Side-chain changes in a minibinder directed at a Nocardia MerR family regulator

The target was a MerR family transcriptional regulator from Nocardia, possibly a single domain of the protein. Its site, rich in basic residues, included K18, A19, A22, L23 and W60 on helices, with R15, N16 and R26 in neighbouring loops.

Target sequence: MEFETLEEWAQRHGRNLKAVRALAARPDFPAPKRPRPRSGSGTPWQEYDSAELDDWLDRWDAARRPEEVTVPDGTDLDEYRALGAIADLIGRARKTVSQYREHFDAHASYEDRGKRRFYRTGDIIDLLNARLGYGRALDPERDRRRHATSED

Starting binder (86 residues): SEEDEEEEDRRELEEFPEELRERFMEILRNADLDDDMSLEDKIEYVQTLIDIFLDRMLEKYPDWGLMRVDFREFLFELFLEFLRNQ

Modelled complex:
């Protein structure tokens, strides 16, 4: 059985301590197990059961993370599609996707065919998931490829 | 029609988001987003604040639960606007 402070737990998960402290204020957050001895007049650091913290975080993330945007199996992600067609693929209202057109114009690969703009499907899916927080969990090599392409 | 549905949705968001906007902006002002925090750290922290806020809001307004994704995206845009105005 291992014990740790919230700061140690945040560092171990690569999470911001302010975010962790906000979570710890929730009534369903694990209770501390023991104070860590300190010299001085400050409030003692509280130690928590590491396994309880990890289990709680898994449940928190699973219950509140928006469902990842996905496409039907076999979808060609390199195909260029209008935003309306992409919305249809992911089962979302066209307005829900098209409201971010300006952001997509700045960050996704696209081709103009007359007055219509066609975007690389995979880029739009990645951008939608990044706005929901999945970008931090995405493959770092994919992020490096995007930055390298932009430089070239 | 499709335009009628879009206008109705927009009207509902404007009426509800104003109350939502004011309350969330107060949270952002009190969040102590230090200049020393990286953008990535600010985003992580604010996304946690958004999720906490949405849990409380939808507890009070359970009929709006189907719009959680839309509200989450709206609040994130408010955060980006907040950063631009600093």
């Amino acid at each position: 059985m291992e014990f740790e402070t919230l700061e140690e737990w945040a560092q171990r998960h690569g999470r911001n301590l302010k975010a962790v402290r906000a979570l710890a204020a929730r009534p369903d957050f694990p209770a501390p197990k023991r104070p860590r001895p300190r010299s001085g007049s400050g409030t003692p650091w509280q130690e928590y059961d590491s396994a309880e913290l990890d289990d709680w975080l898994d449940r928190w993330d699973a219950a509140r993370r928006p469902e990842e945007v996905t496409v039907p199996d076999g979808t060609d992600l390199d195909e260029y599609r209008a935003l309306g067609a992409i919305a249809d693929l992911i089962g979302r209202a066209r307005k829900t996707v098209s409201q971010y057109r300006e952001h997509f114009d700045a960050h996704a690969s696209y081709e103009d065919r007359g007055k219509r703009r066609f975007y690389r499907t995979g880029d739009i899916i990645d951008l939608l998931n990044a706005r929901l927080g999945y970008g931090r969990a995405l493959d770092p090599e994919r992020d490096r490829r995007r930055h390298a392409t932009s430089e070239d | 029609s499709e335009e009628d549905e879009e206008e109705e949705d927009r009207r509902e968001l404007e009426e509800f988001p104003e109350e939502l906007r004011e309350r969330f902006m107060e949270i952002l002002r009190n969040a102590d987003l230090d200049d020393d925090m990286s953008l990535e750290d600010k985003i992580e922290y604010v996304q946690t604040l958004i999720d906490i806020f949405l849990d409380r809001m939808l507890e009070k307004y359970p009929d709006w639960g189907l719009m959680r994704v839309d509200f989450r995206e709206f609040l994130f845009e408010l955060f980006l606007e907040f950063l631009r105005n600093q």

Structures and effects on binding were all computed from a model of the interface, and none was measured. Each round mutated the working design, the best binder so far, and was compared with it.

Round 1 made T48V in the binder's second helix, where threonine lay against target A19 and L23. Predicted engagement of the target persisted unchanged. Valine, similar in size, kept only L23 in a shifted pose, and the hydroxyl appeared dispensable.

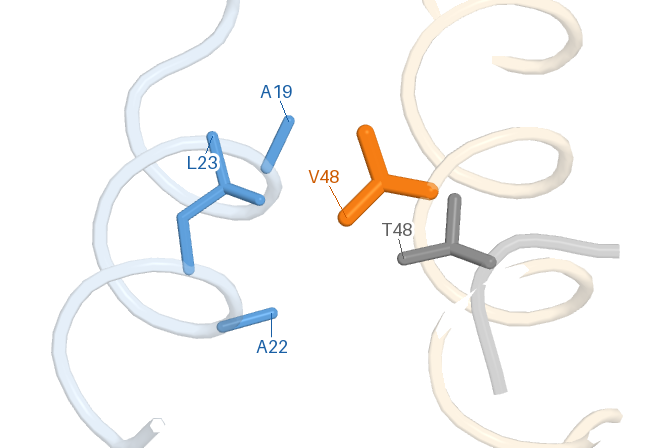
T48V near target A19, A22 and L23, with the old side chain gray, the new one orange and target residues blue. Each close-up shows one of several predicted models, with close polar atoms joined by dashes; the text follows the consensus of the predictions, so the two can differ.

Round 2 made Y45L, replacing a ring that rested on target K18 and A19. The modelled affinity held steady. The pose moved but leucine reached both residues, suggesting that nonpolar packing here needed no aromatic ring.

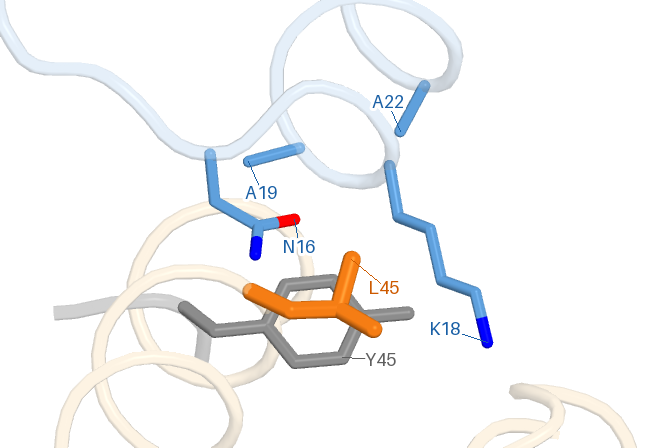
Y45L beside target N16, K18, A19 and A22.

In round 3, I52V shortened a side chain that touched target A22 and W60. It was predicted to be binding-neutral. Valine met target R26 instead, and contacts gained elsewhere as the binder shifted may have compensated.

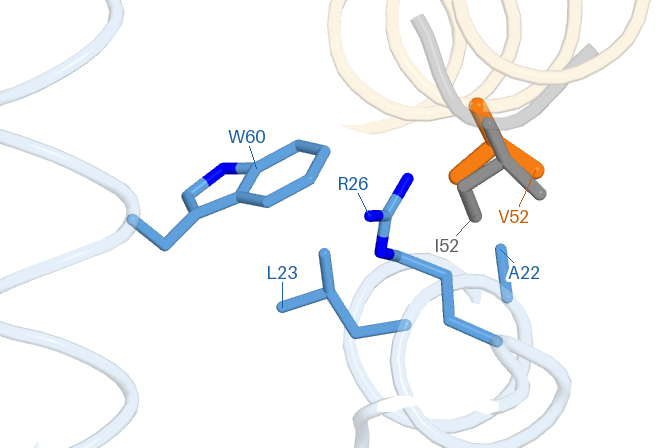
I52V among target A22, L23, R26 and W60.

Round 4 combined L39M/D41E/E77D. Of the original residues, only D41 reached the target, grazing N16. Computed engagement stayed about the same. Although the pose shifted, E41 still only grazed N16 and the other two stayed clear, as might be expected of conservative changes at the periphery.

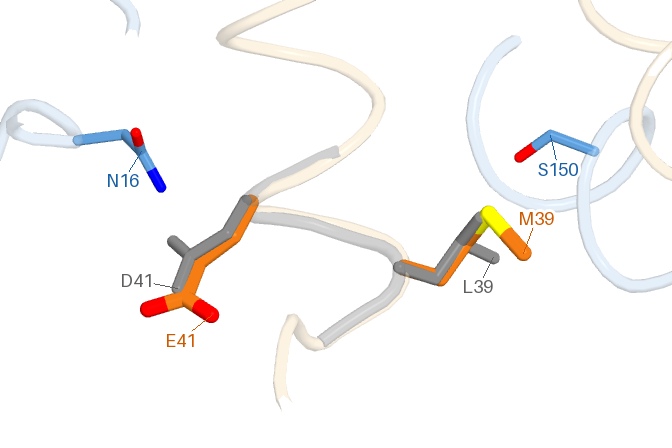
D41E and L39M with target N16 and S150.

Round 5 tested D32Q in a binder loop, where aspartate formed a salt bridge and a backbone hydrogen bond with target K18. Predicted affinity was maintained. Glutamine kept only the hydrogen bond, so the charge seemed unnecessary.

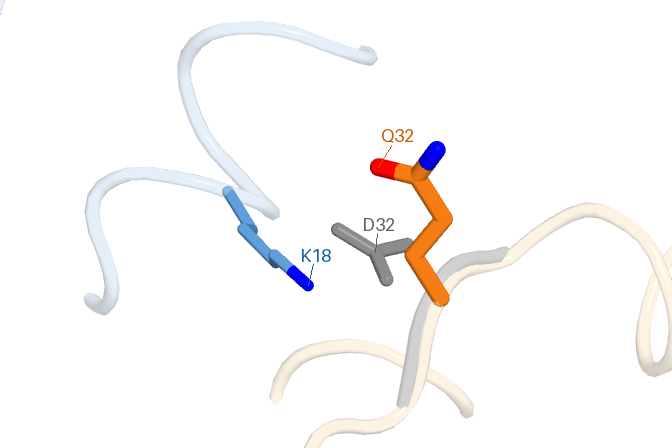
D32Q next to target K18.

Round 6 introduced E77W in the third helix, where glutamate had no stable target contact. The mutation was neutral in the model. Tryptophan merely brushed target Q99 and Y100 in an altered pose, probably burying too little surface to matter.

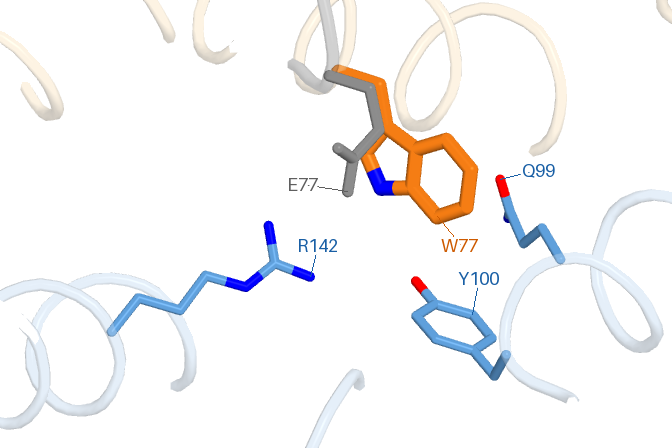
E77W with target Q99, Y100 and R142.

Round 7 made E44R. The glutamate had leaned on target R15 and N16 and hydrogen-bonded to the N16 backbone. Predicted engagement waned, and the variant could not be placed with confidence. Repulsion between the new arginine and target R15 was a plausible cause.

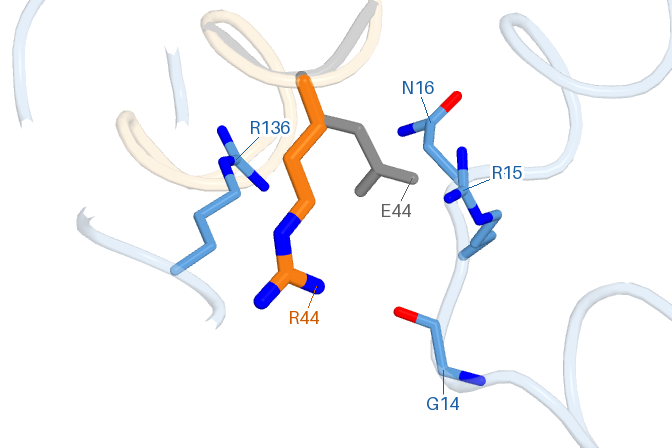
E44R laid onto the earlier pose, with target G14, R15, N16 and R136.

Round 8 changed the same glutamate, beside target R15 and N16, through E44D. The modelled affinity improved, and this variant became the working design. Aspartate kept the backbone hydrogen bond and added a salt bridge to R15, while binder T48 gained a hydrogen bond to that arginine. The shorter acid apparently placed its charge better in this pose.

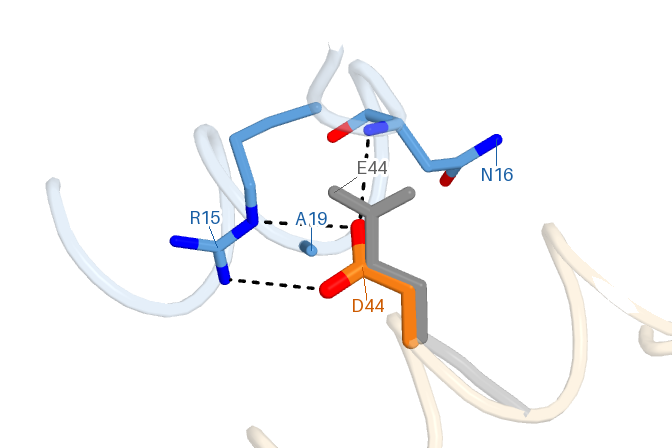
E44D beside target R15, N16 and A19.

Round 9 returned to the loop aspartate paired with target K18, making D32W. This was a predicted loss for binding. The backbone hydrogen bond survived, the salt bridge did not, and the pose shifted. Since glutamine had shed the same bridge harmlessly, the bulky, nonpolar ring was the likelier problem.

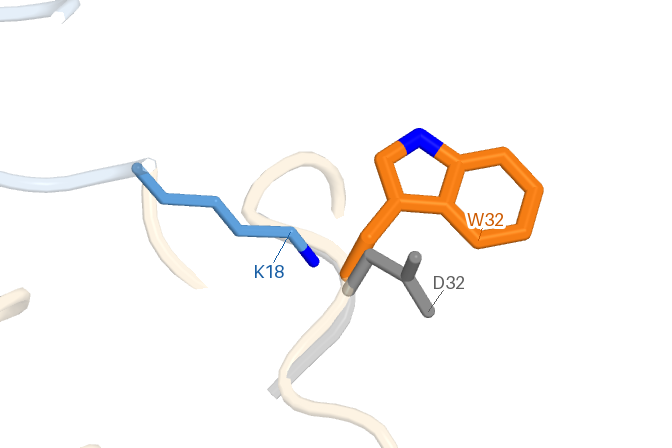
D32W next to target K18.

Round 10 combined E6D/M25E/T48V. E6 had grazed target R94, M25 had no lasting contact, and T48 touched target R15, A19 and L23. Computed engagement intensified, and all three mutations were carried forward. In a shifted pose, D6 formed a salt bridge with target R101, E25 stayed off the target, and V48 kept L23. The new charge pair may have helped, but no mutation could be credited individually, and T48V alone had been neutral in the starting design.

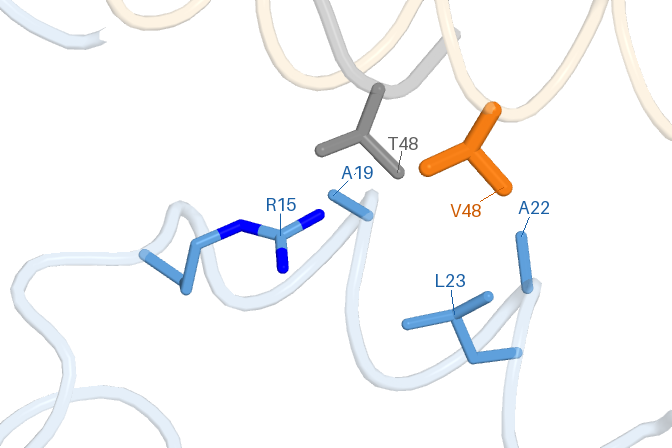
T48V with target R15, A19, A22 and L23.

Round 11 made P17K in the first helix, where proline had no steady contact with the target. Predicted affinity improved greatly, and the mutation joined the working design. Lysine made no steady contact either, but the binder repositioned. Its E5 and D6 gained salt bridges to target R116 and R94, and its E2 a hydrogen bond to the backbone of target R117, while contacts with target P66, K95 and T96 were lost. Proline constrains the backbone, so its removal may have let the acidic helix settle against these arginines, an indirect effect.

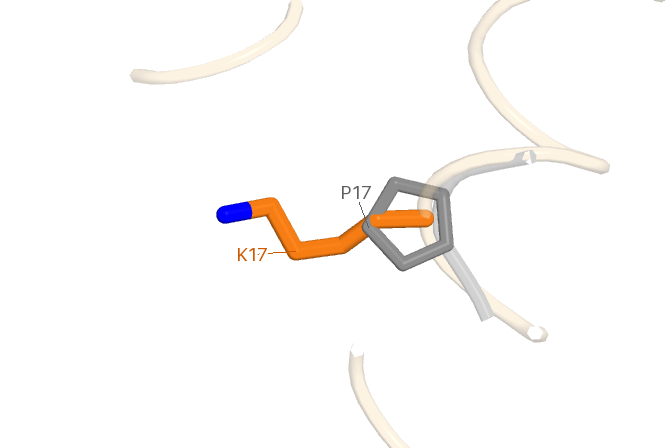
P17K, with no target residue close enough to be drawn.

Round 12 joined D41P/Y45F/W64M. D41 had touched target N16, Y45 target K18 and A19, and binder W64 target K95 and T96. The combination was a loss for modelled binding. Each replacement kept those partners, but binder D9 lost a hydrogen bond with target Q99, and binder M67 left target Y100. A proline in the helix or the smaller residue at 64 could have been responsible, though neither was tested alone.

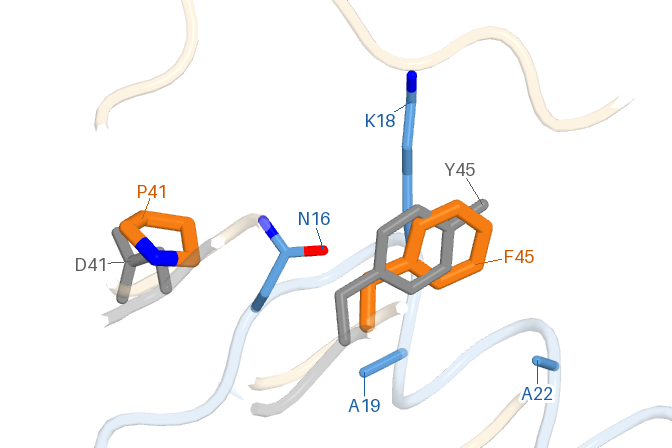
Y45F and D41P with target N16, K18, A19 and A22.

In round 13, D44N removed the charge that paired with target R15, from a residue also bonded to the target N16 backbone. Predicted engagement persisted unchanged. Asparagine only skimmed target G14, N16 and A19, but binder D41 gained a backbone hydrogen bond with N16, perhaps compensating. The salt bridge seemed dispensable in this design.

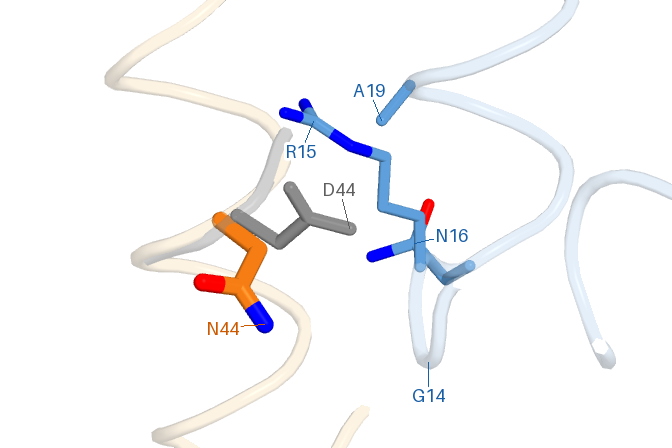
D44N near target G14, R15, N16 and A19.

Round 14 replaced that aspartate, the partner of target R15 and N16, with the original residue through D44E. The computed affinity held steady. Glutamate lacked the salt bridge but lay against target R15 and A19 and hydrogen-bonded to N16. The earlier advantage of aspartate thus appeared to depend on the surrounding sequence and pose.

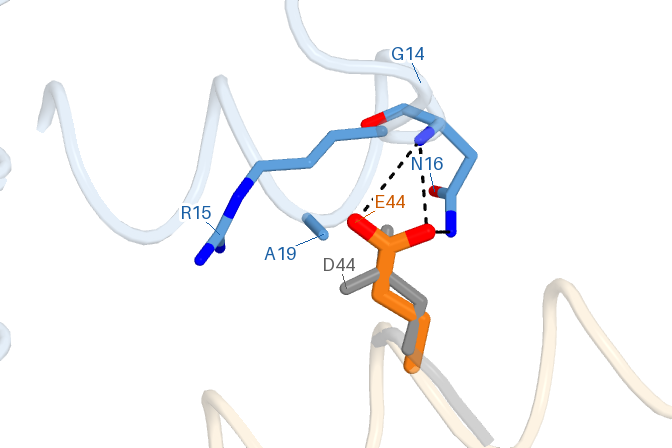
D44E near target G14, R15, N16 and A19.

Round 15 made D70F in the third helix, where aspartate hydrogen-bonded to target Y100 and formed a salt bridge with target R131. The model predicted a loss for binding. Phenylalanine found no stable contact, presumably because its ring could replace neither polar interaction.

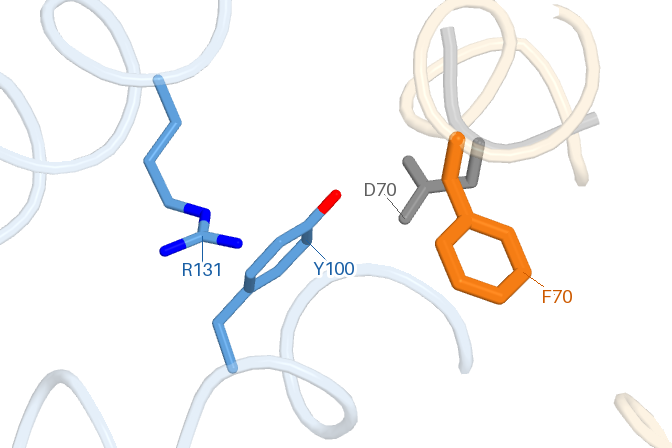
D70F with target Y100 and R131.

Round 16 combined E12R/I52L/L66V. E12 had paired with target K95, I52 had touched target A22, R26 and W60, and L66 had nestled against target R92, T96 and V97. Predicted engagement waned sharply. R12 made no steady contact, L52 lost W60, and V66 only skirted R92 and T96, while binder D63 left target A93. Charge reversal beside a lysine and thinner packing were both plausible causes, and their shares could not be separated.

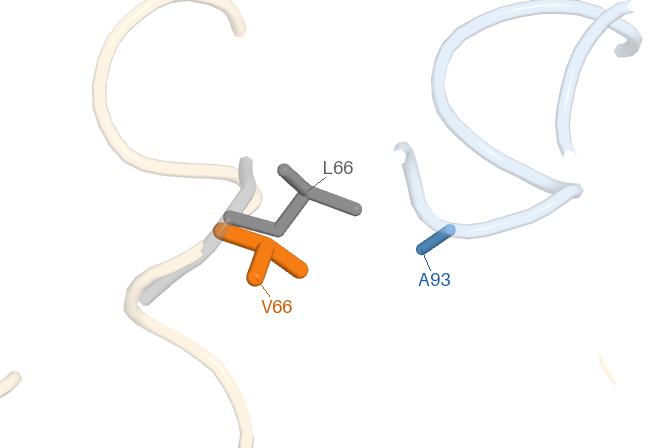
L66V near target A93.

Round 17 tested D51S, at an aspartate resting against target R64. Modelled affinity stayed level. Serine barely reached target W60 and R64, suggesting that the original contact contributed little.

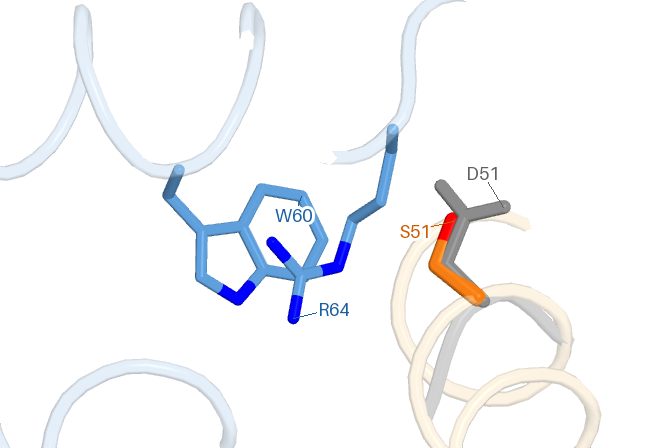
D51S with target W60 and R64.

Round 18 made D41N, at a residue lying against target N16. It was predicted to be binding-neutral. Asparagine, nearly identical in shape, kept the contact, which evidently needed no charge.

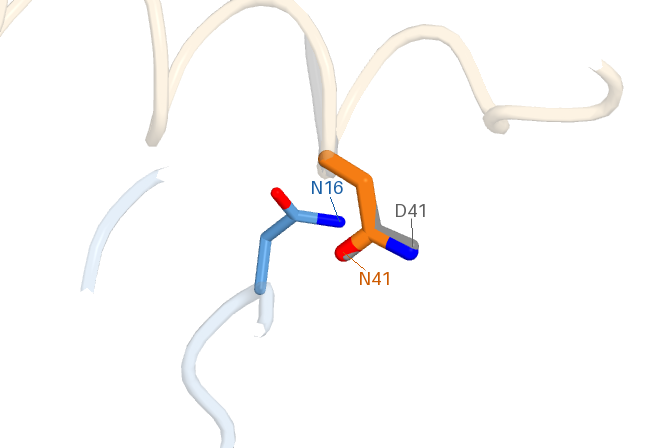
D41N beside target N16.

Round 19 introduced E73Y in the third helix, where glutamate had no persistent target contact. Computed engagement was essentially unchanged. Tyrosine found no partner either, so its ring probably added no useful surface.

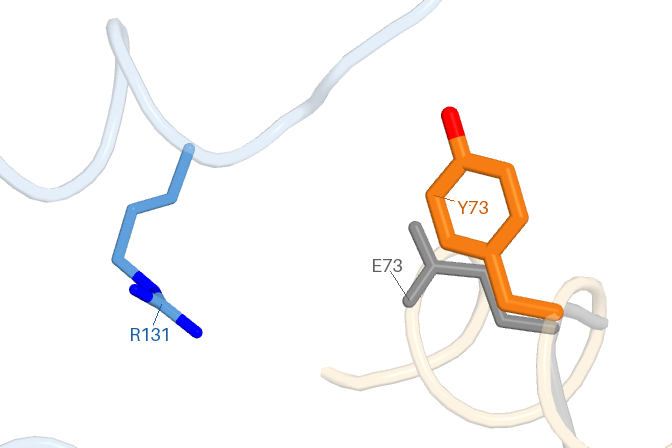
E73Y with target R131.

The best design overall was that of round 11, carrying E6D/P17K/M25E/E44D/T48V. Its interface was modelled with confidence, and its predicted binding was far better than that of the starting binder.

Final binder: SEEDEDEEDRRELEEFKEELRERFEEILRNADLDDDMSLEDKIDYVQVLIDIFLDRMLEKYPDWGLMRVDFREFLFELFLEFLRNQ

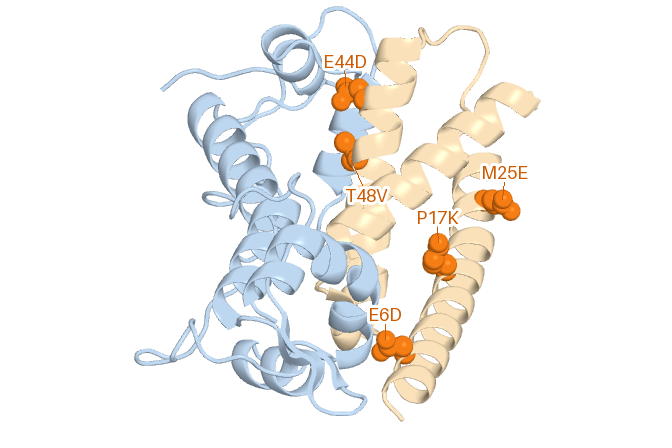
The final complex, with the target pale blue, the binder pale orange and side chains that differ from the start as orange spheres.

The predictions favored an acidic binder spanning two patches of this basic target. At one patch, binder E2, E5, D6, D9 and E12 met target R94, K95, R101 and R116, in a pose reached when lysine replaced proline at 17. Binder W64, L66 and M67 supplied large nonpolar side chains around target T96, and D70 supplied an acid for target Y100 and R131. Of these interface residues, only D70 was mutated alone, so the case for the others rested on contacts and combined mutations.

At the other patch, the predictions favored nonpolar side chains at binder 45, 48 and 52 against target K18, A19, A22, L23 and W60, with some latitude in size. Binder 44 suited an acid or asparagine beside target R15 and N16, and binder 32 a modest polar residue beside target K18. Binder 41 and 51 tolerated neutral polar residues, and aromatic rings at 73 or 77 brought no benefit. The predictions argued against arginine at 44, tryptophan at 32, phenylalanine at 70 and, as combinations, D41P/Y45F/W64M and especially E12R/I52L/L66V.